Client: My target is bacterial cyclic pyranopterin monophosphate synthase: MAEQKLTHVDASGEVTMVDVGDKAETRRRAVVRTRVLLGAETFALLRDSALPKGDVLTTAKIAGIMAAKRTWELIPMCHPLFLSKVDVRLTPVPADLSIEIEAEARTTGPTGVEMEALMAAQVAAMTVYDMCKAVQRDIRITDCRLVHKSGGKSGEFNEASGLS

My starting minibinder is: SRERIVAEFKALLETAKDVVDENPALFVNNGEMRRFLFPAFFSLIEQDLPGQDEETIREFKEFFRREILERIEEHRRELEQ

Structure prediction before any mutation:
């Protein structure tokens, strides 16, 4: 079994430092959505994987995952976190020629993961922009918002009920 | 702790498997996507193993590569059926 073959741990004992005092370690989850608005030609090329640099959706997904795990390097007040889950879903929406991006981050610990989810969503969106910019100059990234947060002492947050 | 390092690595490995599973033809048929996937996840493995020696990091990367290639091969066999 793969777990039984992973034997090395740094003897220095470097662990996540708890500097948050009395905050309970809980399961924390955050979900963010954003949208990338495209023109008809760009949208069609993206869906057909016909852009020069390969599959836009899969590349953007990987970029978002990387960004979530590097959030502490870029957002000064964020600490390194062990993320138990990072997922980035990119869904083409033909009705309005957009790519809907939803990023989810989870951890167990004393701090929330909304910044990690925000970073994942926006870097995925920027990757879509970057891979499509040769075709379209006026790509817009819009509507970036936290849609769900749970696990903190203040309870669960869900964006205003549009029953969605 | 060693348990957290292992758990983080397993979560990363499952994330990579999910990426492959979502569109397996990209990874079965396209060496370019494989060449992008491995360096991206290798950099994340290095980030999750601060202070580990080069041999340990190499072992995690080799295990990761083997697991992902096996997953891609499983998909290749399924597509042939």
């Amino acid at each position: 079994m793969a777990e039984q073959k992973l034997t090395h741990v740094d003897a220095s004992g470097e662990v996540t430092m708890v500097d948050v005092g009395d905050k309970a370690e809980t399961r924390r989850r955050a979900v963010v959505r954003t949208r990338v608005l495209l023109g008809a030609e760009t949208f069609a090329l993206l869906r057909d994987s016909a852009l020069p640099k390969g599959d836009v959706l899969t590349t953007a997904k990987i970029a978002g995952i990387m960004a979530a795990k590097r959030t502490w390097e870029l957002i000064p007040m964020c600490h390194p976190l062990f993320l138990s889950k990072v997922d980035v879903r990119l869904t083409p929406v033909p009705a309005d020629l957009s790519i809907e991006i939803e990023a989810e981050a989870r951890t167990t610990g004393p701090t929330g993961v909304e910044m990690e989810a925000l970073m994942a969503a926006q870097v995925a969106a920027m990757t879509v922009y970057d891979m499509c910019k040769a075709v379209q100059r006026d790509i817009r990234i819009t509507d970036c918002r936290l849609v769900h947060k749970s696990g903190g002492k203040s309870g669960e947050f869900n964006e205003a009920s549009g029953l969605s | 702790s060693r348990e957290r390092i292992v758990a983080e690595f397993k979560a990363l490995l499952e994330t990579a498997k999910d990426v492959v599973d979502e569109n397996p033809a990209l990874f079965v048929n396209n060496g370019e996507m494989r060449r992008f996937l491995f360096p991206a996840f290798f950099s994340l493995i290095e980030q999750d193993l601060p202070g580990q020696d080069e041999e340990t990091i190499r072992e995690f990367k080799e295990f990761f590569r083997r697991e992902i290639l096996e997953r891609i091969e499983e998909h290749r066999r399924e597509l042939e059926q």

Consultant: All structures and binding effects here are computed estimates that only experiments could confirm.

Client: Would the binder bind better or worse after L26V and A40S?

Consultant: Better, by prediction, so this becomes the working design. In helix 2, L26 lay against target D55 and T58, while the shorter V26 rests on D55. In helix 3, S40 adds a hydroxyl and keeps alanine's contact with target M66. Binder E22 also gains packing against target K61. Neither substitution can be credited alone.

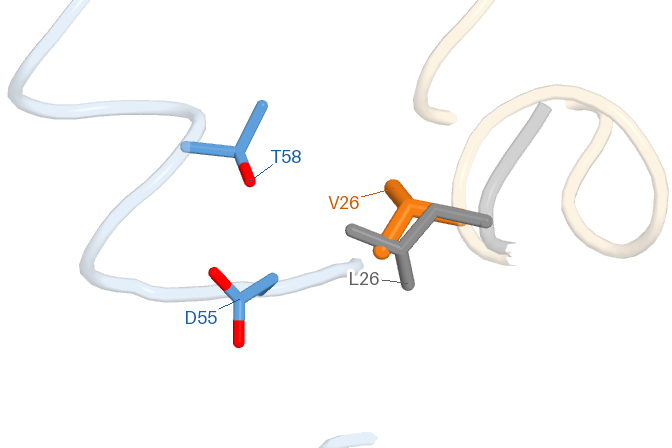
L26V beside target D55 and T58, with the old side chain gray, the new one orange and target residues blue. The close-ups each come from a single predicted structure, whose polar contacts are dashed; the description keeps to bonds found in a majority of the models.

Client: My colleague thinks adding T15V and L44V makes binding poorer. Is that true?

Consultant: The predictions side with your colleague, so the working design stays. V15, in helix 1, keeps threonine's contact with target I65 and adds V86. V44, in helix 3, still meets target M66 and K69. Binder F27 and F41 gain packing, but binder D48 loses its salt bridge to K69, which may outweigh those gains.

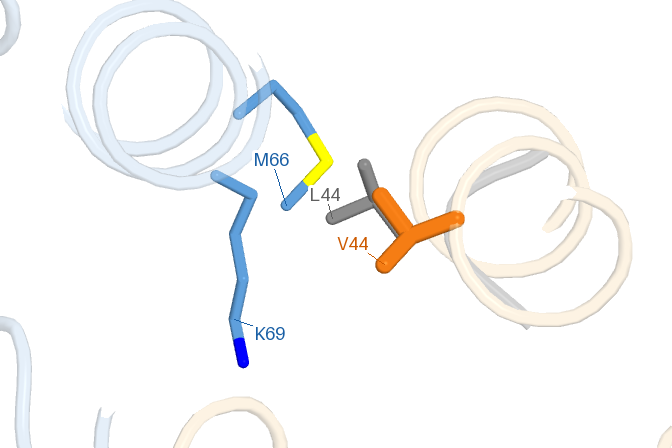
L44V near target M66 and K69, with the old binder laid onto the new pose.

Client: Suppose M33A were present. Would this be a poorer binder?

Consultant: Yes, it is predicted to be poorer. M33, in helix 3, packs against target T58, whereas alanine makes no lasting contact. Methionine's long, flexible side chain seems needed to span the gap.

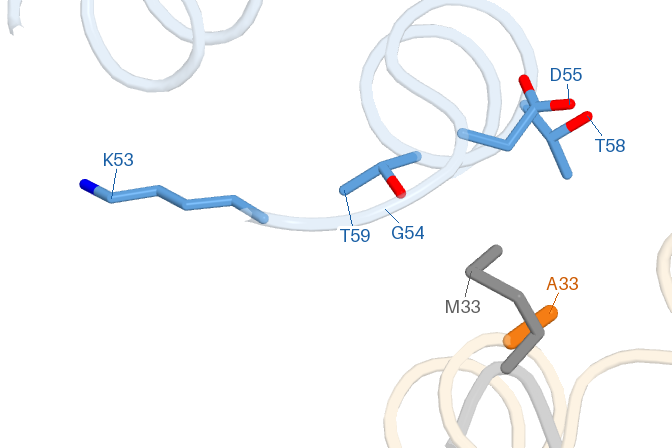
M33A with target D55, T58, T59 and nearby residues.

Client: Should D48H be considered a gain-of-binding variant?

Consultant: No, it is expected to lose binding. D48, in helix 3, pairs its negative charge with target K69. Histidine instead hydrogen-bonds to that lysine's backbone and packs against it and target W72, while binder M33 picks up target T59. These additions apparently cannot replace the salt bridge.

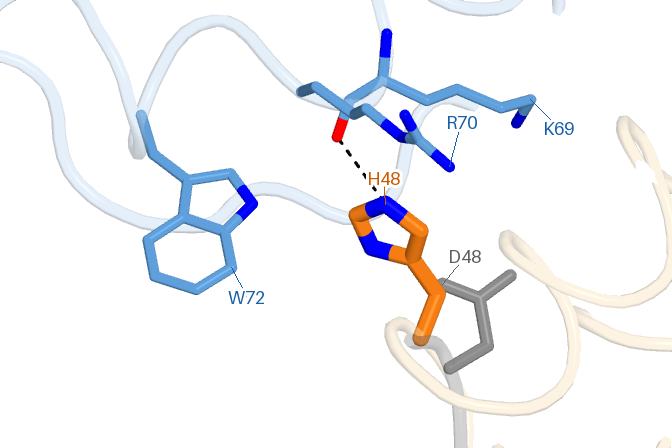
D48H with target K69, R70 and W72.

Client: Would E8V with N23M hurt the binder's grip?

Consultant: Yes, predicted binding weakens greatly. E8, in helix 1, lies against target F82, and loop residue N23 grazes target D55 and T58. The variant has no reliable placement on the target, so I cannot read its contacts or say which polar side chain is missed.

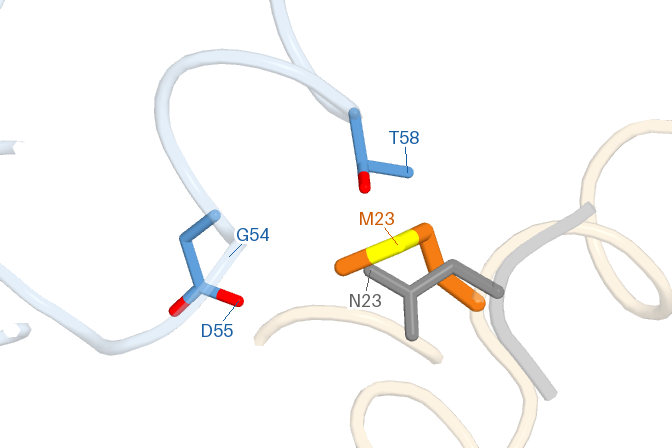
N23M near target G54, D55 and T58.

Client: Is binding better or worse after L44A and D48N?

Consultant: Much worse, the predictions say. A44 only brushes target M66 and K69, where leucine packed, and uncharged N48 loses the salt bridge to K69. The binder shifts, and its F41 meets M66. Removing both nonpolar bulk and charge probably loosens this part of helix 3.

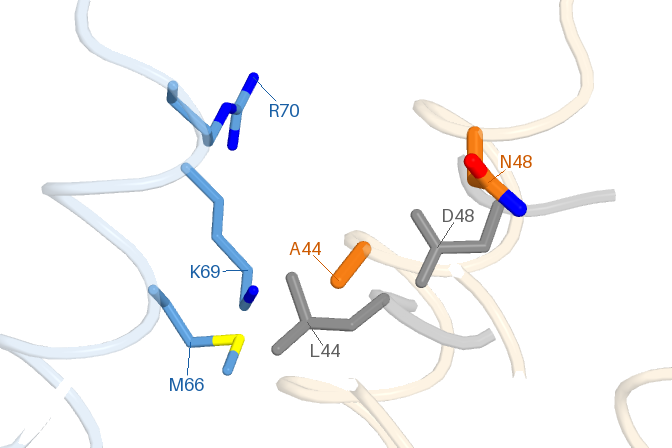
L44A and D48N facing target M66, K69 and R70.

Client: Is my colleague right that M33N with F41Q binds more poorly?

Consultant: Yes, far more poorly by prediction. M33 covered target T58, and F41, also in helix 3, lightly touched target I62. With both made polar, no dependable binding arrangement emerges. Lost nonpolar surface is a plausible cause, though there are no new contacts to check.

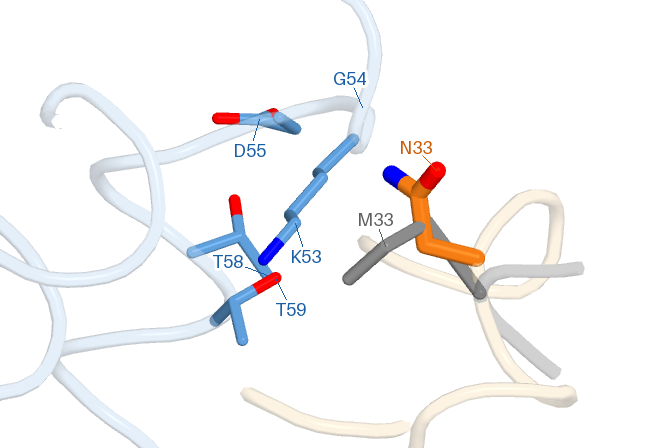
M33N near target D55, T58, T59 and their neighbours.

Client: With E8A and L44I, would it become a poorer binder?

Consultant: Yes, a much poorer one is predicted. A8 still meets target F82, and I44 still meets target M66 and K69. However, binder L12 loses its packing on K69, as does binder E22 on target K61. Helix 1 may sit less snugly, though either substitution could be responsible.

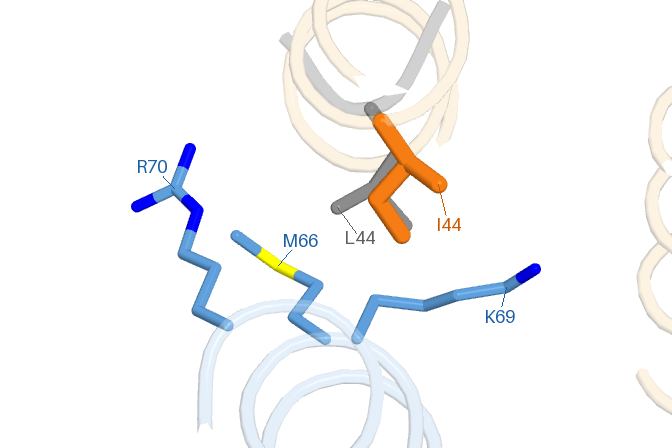
L44I with target M66, K69 and R70.

Client: Does T15Q count as a gain-of-binding variant?

Consultant: No, it loses predicted binding. Threonine packs against target I65, while the longer glutamine merely skims I65, K69, K85 and V86. Binder D48's salt bridge to K69 also disappears, as in the variant containing T15V. Compact threonine seems to fit this spot better.

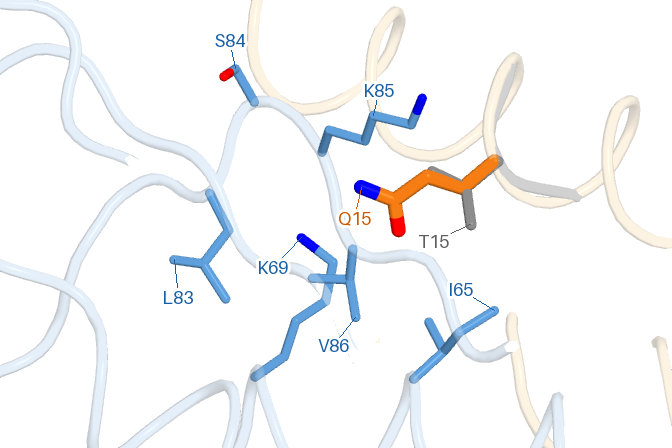
T15Q among target I65, K69, K85, V86 and nearby residues.

Client: Would E8I with F36D weaken the grip?

Consultant: Yes, severely, according to the predictions, which find no trustworthy placement. E8 lay against target F82, and F36, in helix 3, covered target T59 and I62. Aspartate would put a charge against that largely nonpolar patch, a likely penalty, although E8I may contribute.

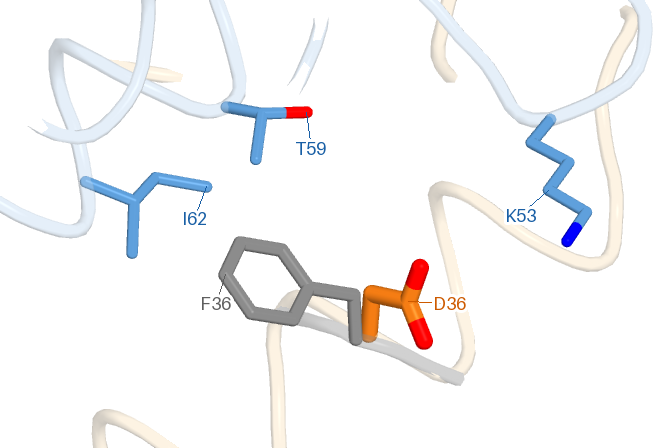
F36D near target K53, T59 and I62, with the variant laid onto the earlier design's pose.

Client: Would it bind better or worse after E8L and N30Q?

Consultant: Far worse, as modelled. L8 keeps the contact with target F82. Loop residue N30 had no steady partner, whereas Q30 hydrogen-bonds to target S49, and binder M33 gains target T59. These contacts do not explain the drop, but every variant replacing E8 has fared badly.

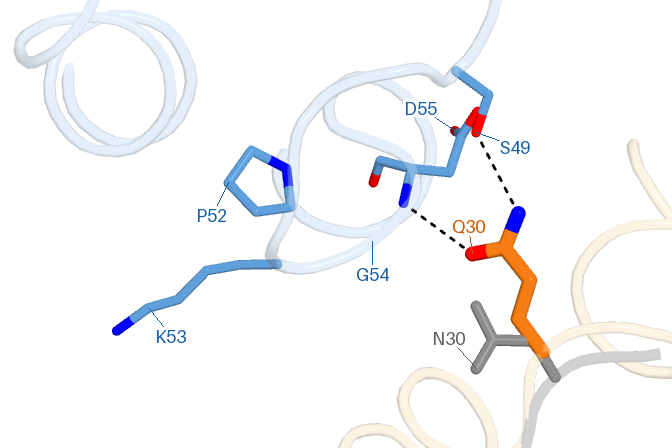
N30Q near target S49 and residues P52 to D55.

Client: My colleague expects A11V to bind more poorly. Do you agree?

Consultant: No, it is predicted to bind more strongly, and it becomes the working design. In helix 1, A11 touches target F82, while valine packs against both F82 and S84. Its extra methyl groups probably fill spare room along that edge.

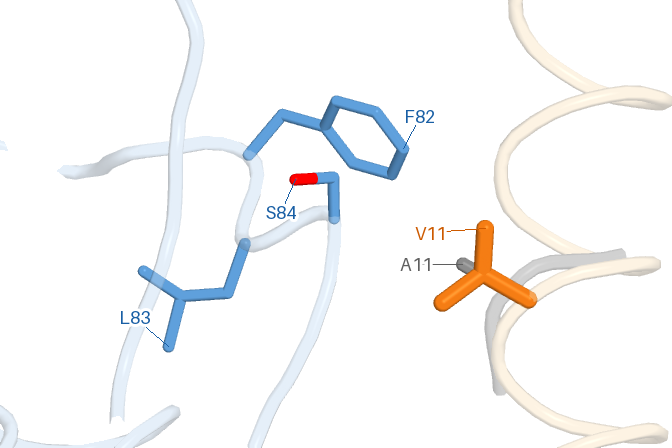
A11V beside target F82, L83 and S84.

Client: Suppose M33E and L37M were added. Would it be a poorer binder?

Consultant: Yes, much poorer in the predictions. E33 trades packing on target T58 for a hydrogen bond to target D55's backbone. M37, in helix 3, retains leucine's contact with target I62, while binder L12 loses target K69. Lost packing and a negative charge near D55 are plausible culprits.

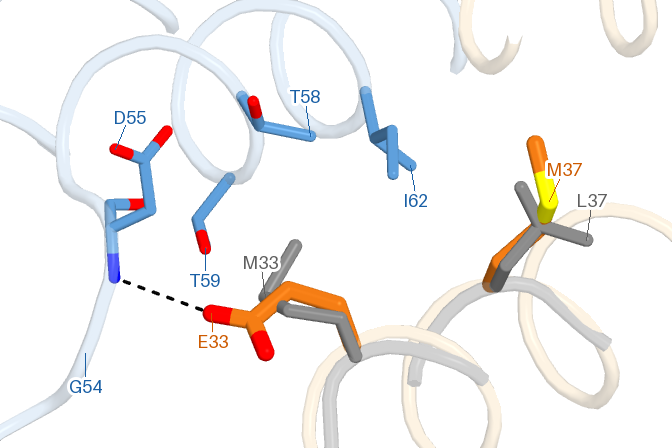
M33E and L37M with target G54, D55, T58, T59 and I62.

Client: Should P50R with D53P be considered a gain-of-binding variant?

Consultant: Yes, it gains predicted binding, so both enter the working design. Neither loop position touches the target steadily before or after, so contacts offer no explanation. Moving the proline and making the loop more positive might act indirectly, but that is conjecture.

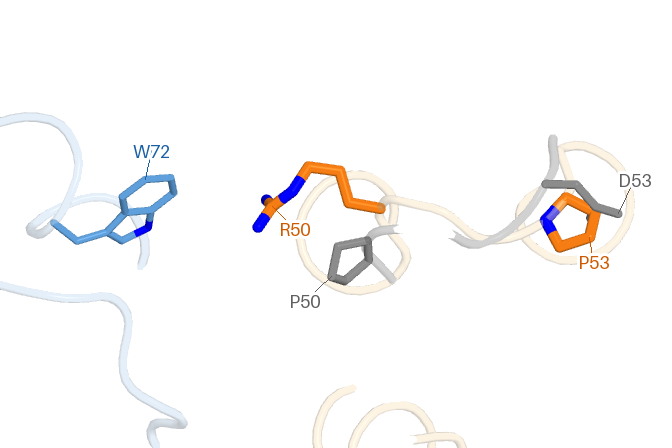
P50R and D53P, shown with target W72.

Client: Would N23A hurt the grip?

Consultant: No, predicted binding holds about steady, and the working design keeps N23. Asparagine grazes target D55 and T58, and alanine grazes only T58. The amide apparently contributes little.

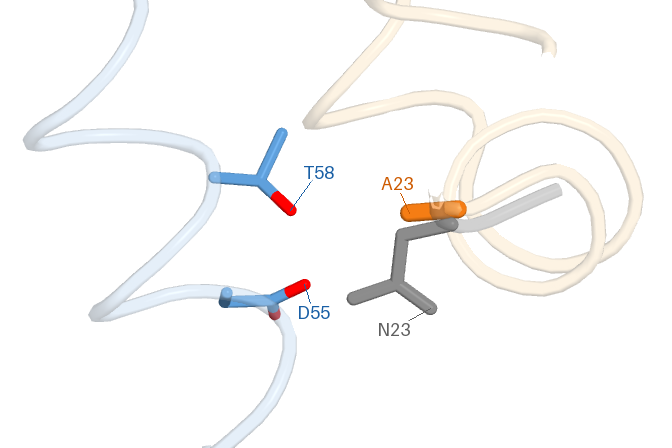
N23A near target D55 and T58.

Client: Is binding better or worse after E22D and F41L?

Consultant: Much worse, by prediction. In helix 1, E22 both packs against target K61 and forms a salt bridge with it, despite sitting near the like-charged target D87. Shorter D22 keeps only the bridge. L41 loses phenylalanine's light touch on target I62, which binder L37 now packs against. Either reduction in size could matter.

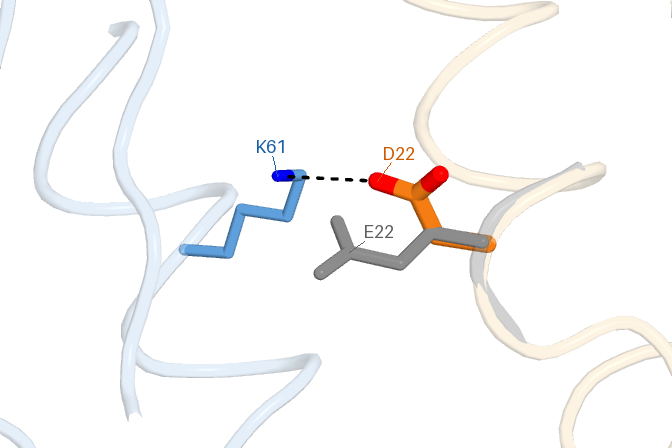
E22D beside target K61.

Client: Is it true, as my colleague thinks, that V11Y with V26A binds more poorly?

Consultant: Yes, it is expected to bind far more poorly. Y11 keeps target S84 but loses F82. V26 reaches target D55 and T58 in the working design, while A26 keeps only D55. Binder E8, N23 and L37 gain contacts with target K69, D55 and I62 respectively, yet these do not compensate. Tyrosine may be too large, alanine too small, or both.

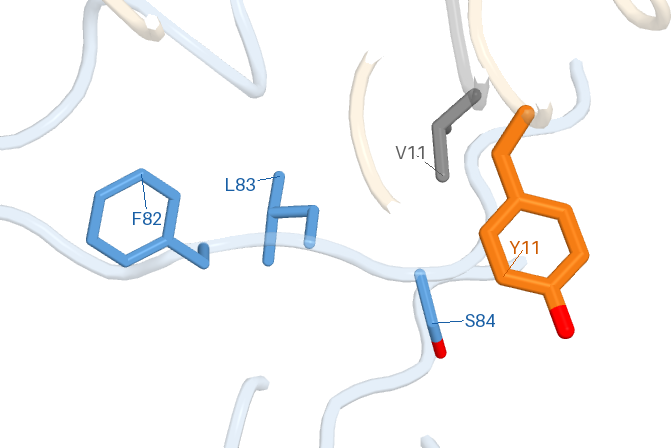
V11Y beside target F82, L83 and S84.

Client: If M33I and F41L were present, would it be a poorer binder?

Consultant: Yes, a far poorer one is predicted. Branched I33 gives up methionine's packing on target T58 and only skims T59. L41 again loses target I62 as binder L37 settles against it. Nonpolar character alone seems insufficient at these positions, though their effects cannot be separated.

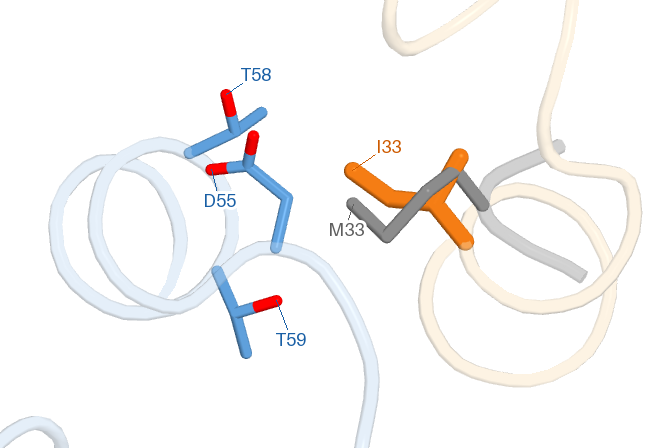
M33I with target D55, T58 and T59.

Client: Which design is best overall?

Consultant: The one carrying A11V, L26V, A40S, P50R and D53P. It is predicted to bind far better than the start, with a confidently modelled interface: SRERIVAEFKVLLETAKDVVDENPAVFVNNGEMRRFLFPSFFSLIEQDLRGQPEETIREFKEFFRREILERIEEHRRELEQ

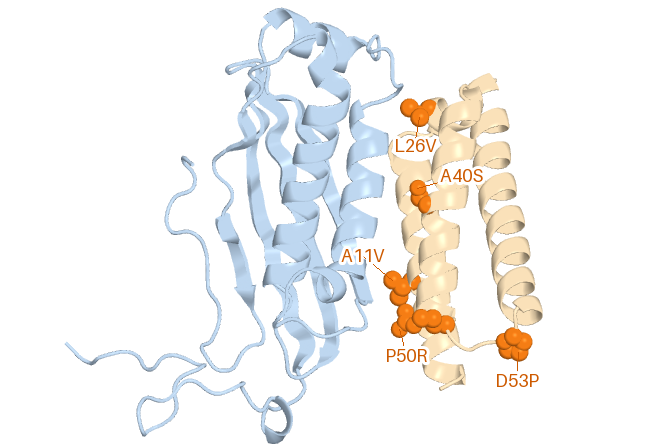
The final complex, with the target pale blue, the binder pale orange and side chains that differ from the start as orange spheres.

Client: What does this target want from a binder?

Consultant: The predictions favor well-fitted, mostly nonpolar side chains along the target's helical face. Binder V26, F27 and M33 cover target T58, V19 and F36 cover I62, T15 meets I65, and S40 and L44 meet M66. At the edge, binder V11 fits target F82 and S84.

They also favor acidic partners for the target's lysines, with binder E22 at K61 and D48 at K69. Binder S43 and Q47 add hydrogen bonds to target R70 and the K69 backbone.

Single substitutions argue against shortening binder M33, putting glutamine at 15 or trading D48's charge for histidine's packing. Paired ones suggest, less certainly, keeping binder E8, F36, F41 and L44, and avoiding tyrosine at 11 or aspartate at 22. Extra contacts often accompany weaker predicted binding, so preserve the existing packing and salt bridges first.